Client: The binder covers a surface of acidic helix residues and loops, one rich in aromatic side chains, on a DUF1493 domain-containing protein from Hymenobacter sp. CRA2.

The target is: MLLAVETHFPSAPRISWSSFQLFVAAQTSCETTVLTTEASVEEDMGVTGMEAEDLVKDLAVRFGIDVSGFVYEDYFYPEPHLFLDYSRYRIKPLKLGDLYQAALTGRLV

The starting minibinder, of 82 residues, is: SEAEEILARLEVLFAEAEELVEDDEDAQNQLRVKKIFLKRILRGANANGSIDIEKLRELLESAEEFVAEYRAERAEREAEQQ

Predicted starting complex, target first:
């Protein structure tokens, strides 16, 4: 509980950033230097298509995240192939920090 | 090494491609997927200890064809507009 007039630093979050980061590194084989709160899951980490679905499912199981409202097609291209046409997709940004916040709150939308 | 040469070439090609397609959202999506493909190749190298040079060569050819296509389209538009 934080006092409105006098603030403490909050107690340690239920899930530390470093433990979240290590789990993501293990699932994706990303170098930890890529895994910042501002990293784009697709553009910086290169996680999209089936791998993105697997990552989100693995995070949901590991950290107890409700993903029932998450629309994958809004945030991820389908599986990348060099000869397919991706011109019609409109992809919203998703950052690793957003996934971390979802792990802390229990919900990804 | 060949991988280092290809990576350096891709950096140049992607920079030019970004400029060529600056106002073409559909082409920007195509370019973005190629960049994502590169990131996957690099992550695979981290996991395996070596880069998959065949995939890197395929990406290079795809990027070269992409840039060549949009150079030609720009040149044609500019010739028609002059």
């Amino acid at each position: 509980m934080l006092l409105a007039v006098e603030t403490h630093f909050p107690s340690a979050p239920r899930i530390s950033w470093s433990s979240f980061q290590l789990f993501v590194a293990a699932q994706t084989s990303c170098e930890t230097t890529v895994l910042t709160t501002e990293a784009s899951v697709e553009e910086d980490m290169g996680v999209t298509g089936m791998e993105a679905e697997d990552l989100v499912k693995d995070l949901a199981v590991r950290f107890g995240i409700d993903v029932s409202g998450f629309v994958y097609e809004d945030y991820f291209y389908p599986e990348p192939h060099l000869f397919l046409d991706y011109s019609r997709y409109r992809i919203k940004p998703l950052k690793l920090g957003d996934l971390y916040q979802a792990a802390l709150t229990g919900r990804l939308v | 090494s060949e991988a280092e040469e290809i990576l350096a070439r891709l950096e140049v090609l992607f920079a030019e491609a970004e400029e060529l397609v600056e106002d073409d959202e559909d082409a920007q999506n195509q370019l973005r997927v190629k960049k994502i493909f590169l990131k996957r190749i690099l992550r695979g190298a981290n996991a395996n200890g070596s880069i998959d040079i065949e995939k890197l060569r395929e990406l290079l050819e795809s990027a070269e064809e992409f840039v060549a296509e949009y150079r030609a389209e720009r040149a044609e538009r500019e010739a028609e507009q002059q």

Consultant: Its second helix makes most of the contacts, helped by the preceding loop and third helix. All structures and binding outcomes here are computed predictions, not measurements. Each variant is made from, and compared with, the incumbent, the best design so far.

Client: Binder R40 pairs with target E79 and touches P80, A47 grazes target S29, and S62 meets target L82. Do R40Y, A47V and S62P gain affinity?

Consultant: No, predicted affinity falls sharply, and no reliable complex emerges. Proline may disrupt the third helix, though no change is isolated.

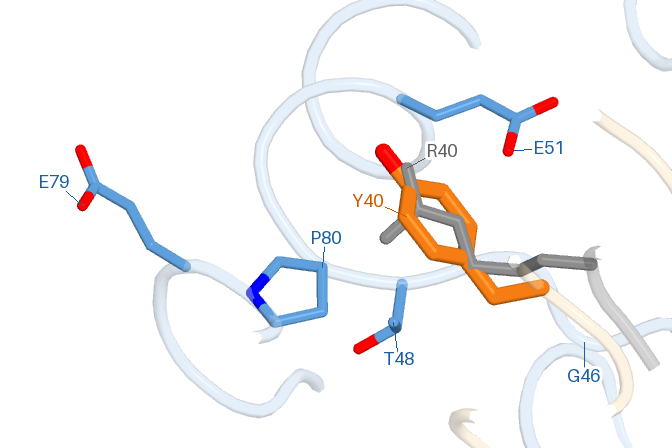
R40Y beside target E79 and P80, with the old side chain gray, the new orange and target residues blue. Each close-up shows one of several predicted models, with close polar atoms joined by dashes; only those that persist from model to model count as bonds in the text.

Client: Binder Q30 hydrogen-bonds to the target backbone at L84, Y86 and S87, while R32 engages target E43 and Y77. Does a variant with Q30Y, R32Q and S62F retain less affinity?

Consultant: Yes, far less is predicted, with no dependable pose. Lost polar bonds or aromatic crowding could be responsible.

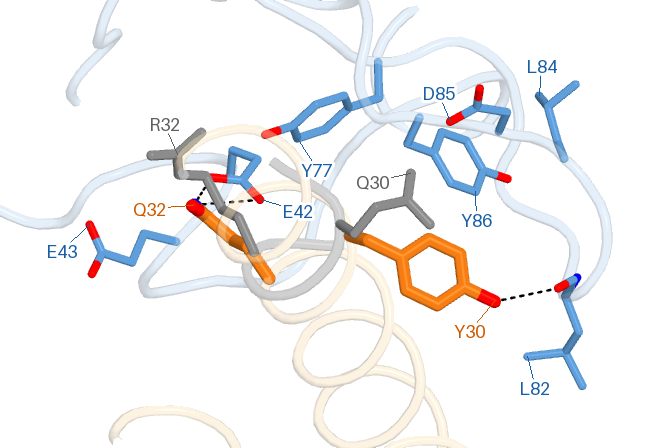
Q30Y and R32Q near target E43, Y77 and Y86.

Client: Binder D26 pairs with target R90; R43 pairs with target E51 and bonds to nearby backbone. Is binding lower or higher after D26A, Q30A and R43Y?

Consultant: Much lower in the prediction, which cannot place the binder reliably. Removing several polar anchors together probably costs too much.

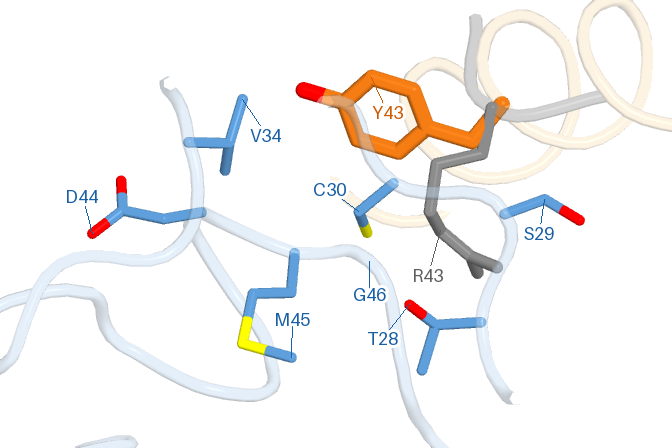
R43Y near target T28, C30 and M45.

Client: Binder E58 grazes target L82. Does E58L weaken or strengthen association?

Consultant: Neither, as modelled. Leucine also only skims that residue, and the starting design stays.

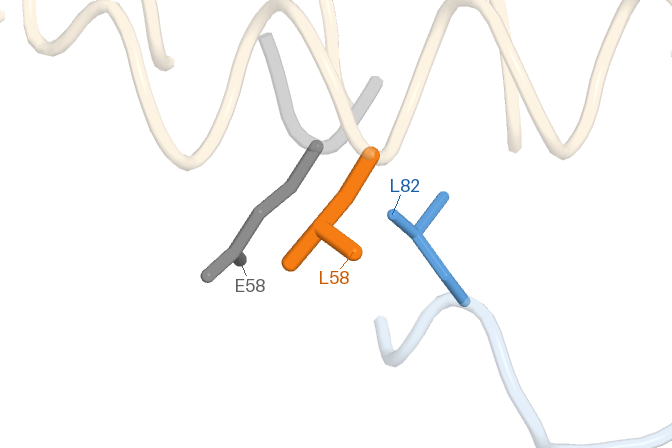
E58L beside target L82.

Client: Binder K34 also brushes target L82. Is K34E, with R40T and A47L, a gain in affinity?

Consultant: No, predicted affinity is about unchanged, so none is kept. T40 meets target G46 and L47 rests against target S29. The salt bridge to target E79 seems dispensable here, although new packing may compensate.

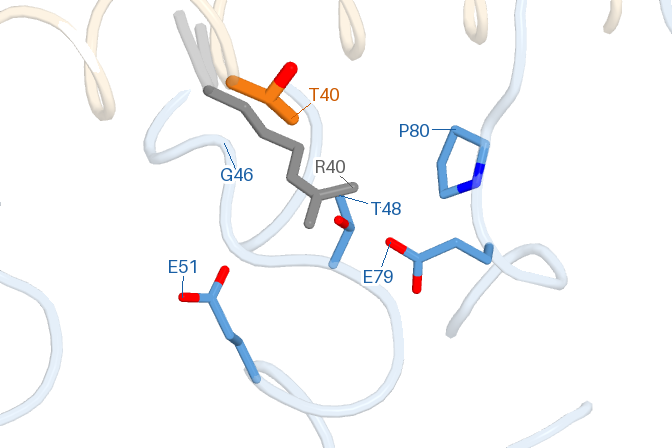
R40T near target G46, E79 and P80.

Client: Binder F37 lies against target P80 and L82. Does F37Q retain less affinity?

Consultant: Yes, much less is expected, and the pose becomes uncertain. Polar glutamine is probably a poor substitute for a ring covering these hydrophobic side chains.

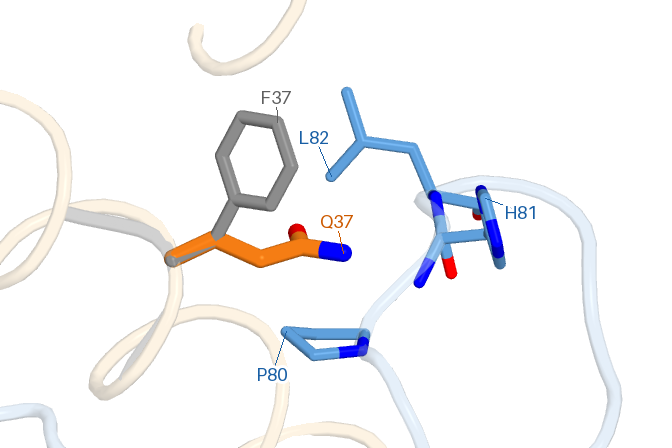
F37Q overlaid on the earlier pose, near target P80 and L82.

Client: Binder E65 has no lasting target contact. Is binding lower or higher after E65Q?

Consultant: Higher, by prediction, making this the incumbent. Q65 makes no lasting contact either, so the contacts do not explain the gain.

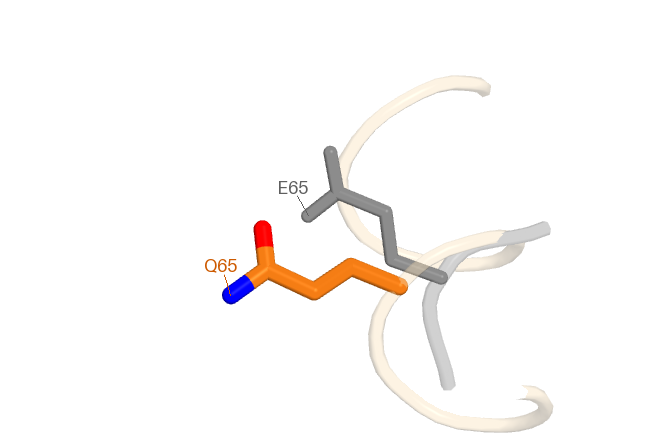
E65Q, with no target residue close enough to draw.

Client: Binder N29 hydrogen-bonds to target Y77, S87 and Y89, K39 touches target G46, and D26 now pairs with target R88 and R90. Do D26L, N29F and K39H weaken or strengthen association?

Consultant: They greatly weaken the modelled association, leaving no trustworthy pose. Lost salt bridges or a bulky ring against the target loop might explain it.

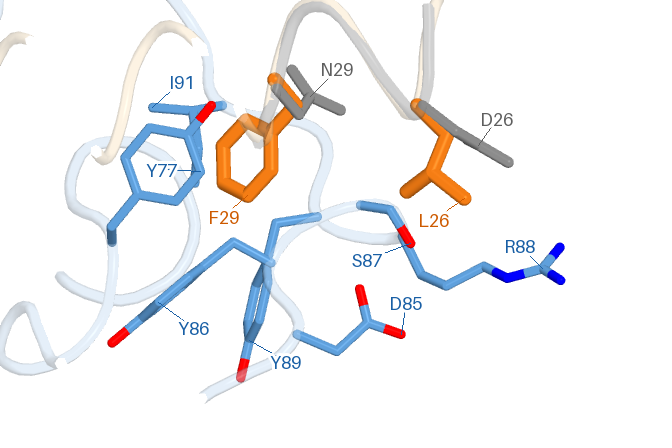
N29F and D26L overlaid on the earlier pose, near target Y77, S87 and R88.

Client: Binder N46 now just reaches target E31. Does N46R, with K39V and E58L, gain affinity?

Consultant: Yes, predicted affinity improves, and all three carry forward. R46 forms a salt bridge with target E31, V39 still meets target G46, and L58 skims target L82 and F83. The new charge pair is a plausible contributor, but is not isolated.

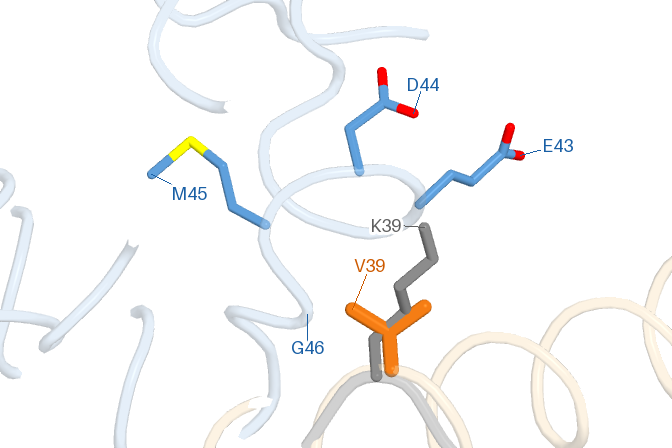
K39V beside target M45 and G46.

Client: Binder V33 nestles among target Y77, P80 and Y86; I36 meets target E42, G46, T48 and Y77; L59 meets target L82. Do V33I, I36V and L59I leave less affinity?

Consultant: No, about the same is predicted, and the incumbent stands. I33 and I59 keep their partners, while V36 meets target E42, E43 and T48. Similar hydrophobic shapes appear tolerated together.

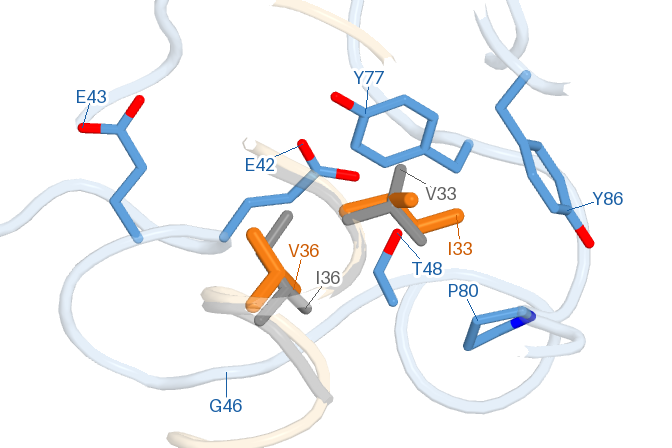
I36V and V33I near target T48, Y77 and P80.

Client: Binder F37 covers target L82, L58 skims target L82 and F83, and R40 pairs with target E79. Is binding lower or higher after F37A, R40L and L58F?

Consultant: Far lower, as computed, without a credible pose. Losing the ring at binder position 37 is a likely factor, given F37Q.

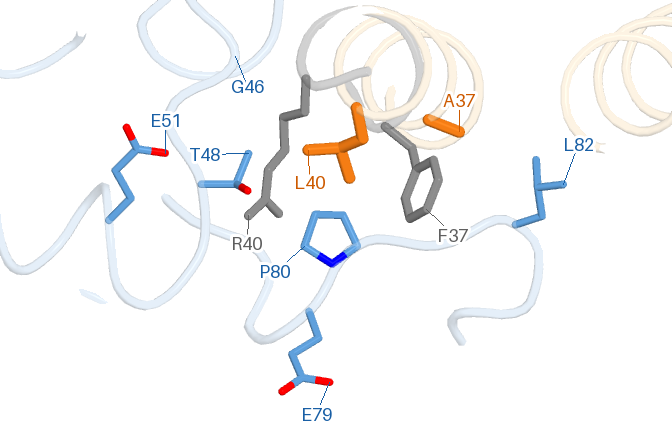
R40L and F37A near target E79, P80 and L82.

Client: Binder S62 now hydrogen-bonds to the backbone of target L82 and touches F83. Does S62A weaken or strengthen association?

Consultant: It weakens predicted association. Alanine keeps the packing but loses the bond, and binder Q30 loses bonds to target L84 and S87. The hydroxyl may help hold this target loop in position.

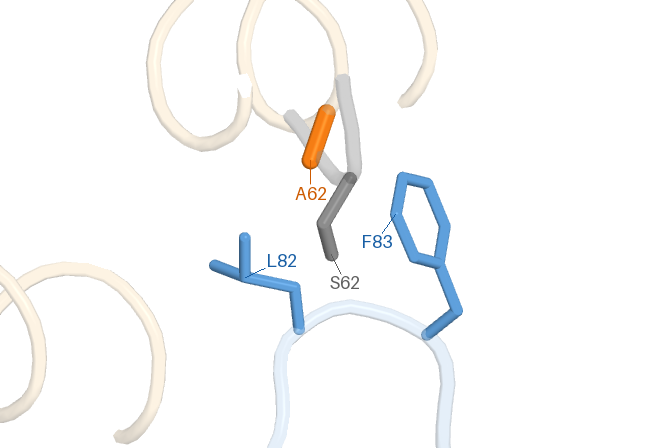
S62A beside target L82 and F83.

Client: Binder I36 lies against target T48 and Y77, R43 pairs with target E51, and K55 grazes target L82. Do I36A, R43I and K55M gain affinity?

Consultant: No, predicted affinity drops steeply, and placement is unreliable. Alanine offers less packing and isoleucine cannot make arginine's polar bonds; either could matter.

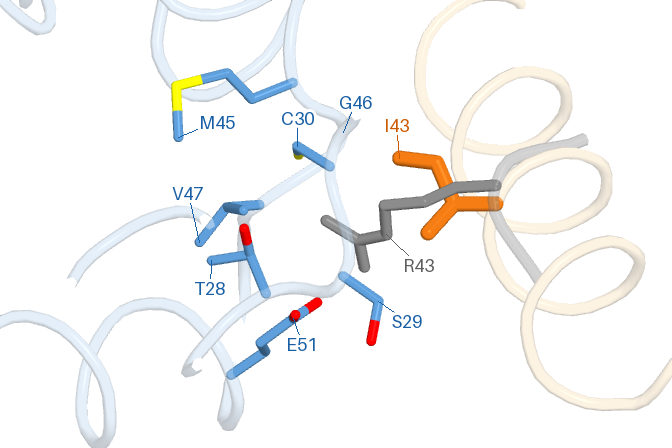
R43I overlaid on the earlier pose, near target T28, M45 and E51.

Client: Binder V33 still sits among target Y77, P80 and Y86. Does V33E retain less affinity?

Consultant: Yes, far less is predicted, with no convincing complex. Burying an unpaired charge among those rings is probably costly.

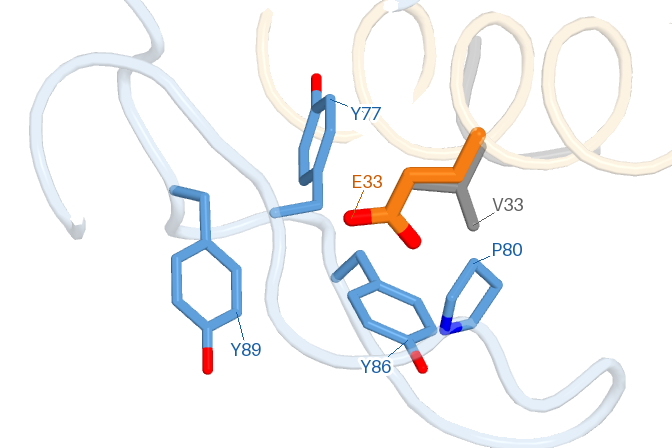
V33E overlaid on the earlier pose, among target Y77, P80 and Y86.

Client: Binder D26 pairs with target R90, R46 with target E31, and L59 touches target L82. Is binding lower or higher after D26E, R46E and L59F?

Consultant: Much lower, as modelled. E26 loses the salt bridge, E46 puts like charge beside target E31, and F59 still meets target L82. Disrupted charge pairing is the likeliest explanation.

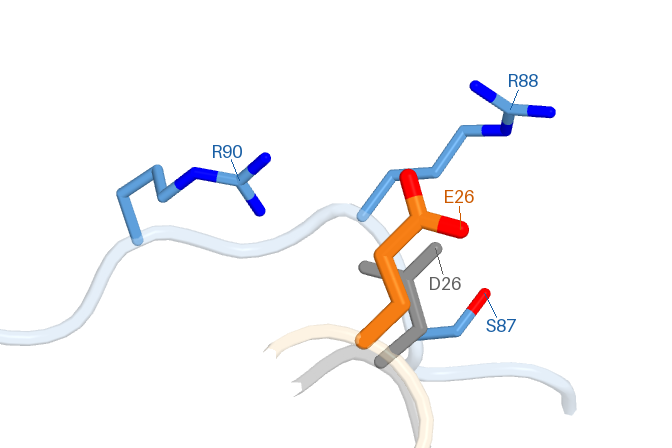
D26E near target S87, R88 and R90.

Client: Binder L58 only brushes target L82 and F83. Does L58I weaken or strengthen association?

Consultant: Neither, by prediction, so leucine stays. Isoleucine packs against both, apparently to little benefit.

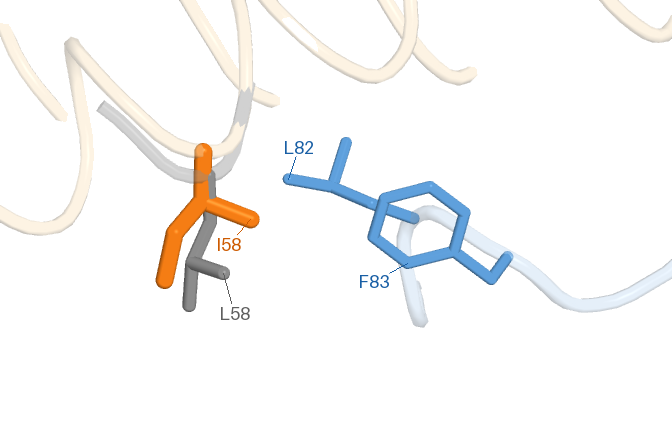
L58I beside target L82 and F83.

Client: Binder L10 lacks steady target contact, while N29 and Q30 hydrogen-bond to the target loop around S87. Do L10A, N29P and Q30N gain affinity?

Consultant: Yes, predicted affinity improves, and all three are kept. P29 rests against target Y77, Y86 and S87, and N30 bonds to target D85 and the Y86 backbone. A10 stays off the interface, and binder E25 loses its bridge to target R90. Proline may suit the start of the helix, with packing replacing hydrogen bonds, but credit belongs to the set.

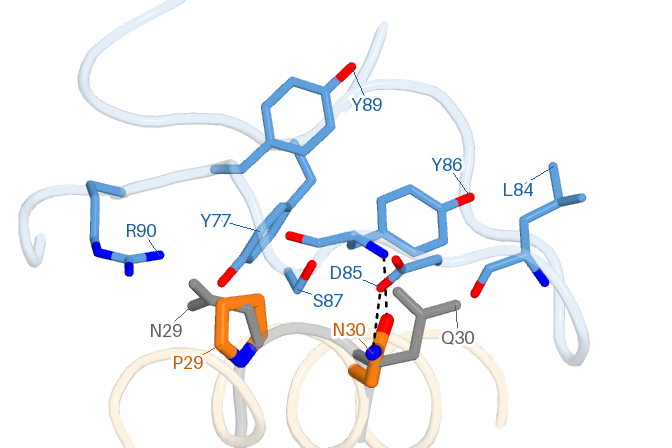
N29P and Q30N near target Y77, D85, Y86 and S87.

Client: Which design is best overall?

Consultant: That variant, predicted to bind far better than the start, carries L10A, N29P, Q30N, K39V, N46R, E58L and E65Q: SEAEEILARAEVLFAEAEELVEDDEDAQPNLRVKKIFLVRILRGARANGSIDIEKLRLLLESAEQFVAEYRAERAEREAEQQ

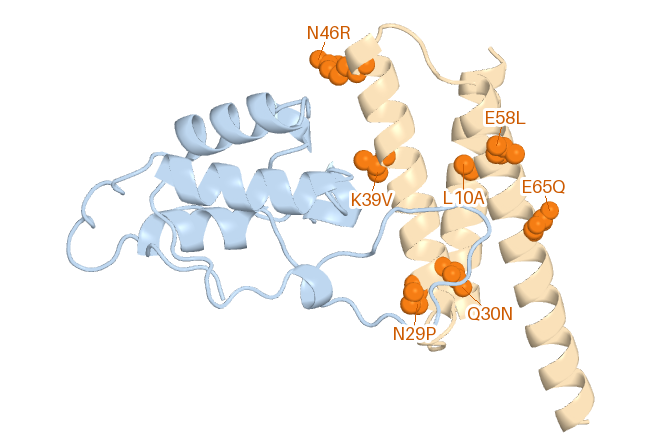
The final complex, with the target pale blue, the binder pale orange and changed side chains as orange spheres.

Client: What does this target want from a binder?

Consultant: The predictions favor a hydrophobic center on the binder's second helix: branched side chains at 33 and 36 and phenylalanine at 37, covering target Y77, P80, L82 and Y86. Around it they favor complementary charges, with binder R32, R43 and R46 facing target E43, E51 and E31, and binder D26 facing target R90. Binder P29 with N30 suits the aromatic loop, as does serine's small hydroxyl at 62. Binder positions 40 and 58 look more forgiving.

On the binder, they disfavor glutamate at 33, glutamine at 37 and losing the hydroxyl at 62, each shown by a single change. An acid at 46, replacing R43, and aromatic bulk at 29, 30 or 62 also look risky, though that evidence comes only from combined changes.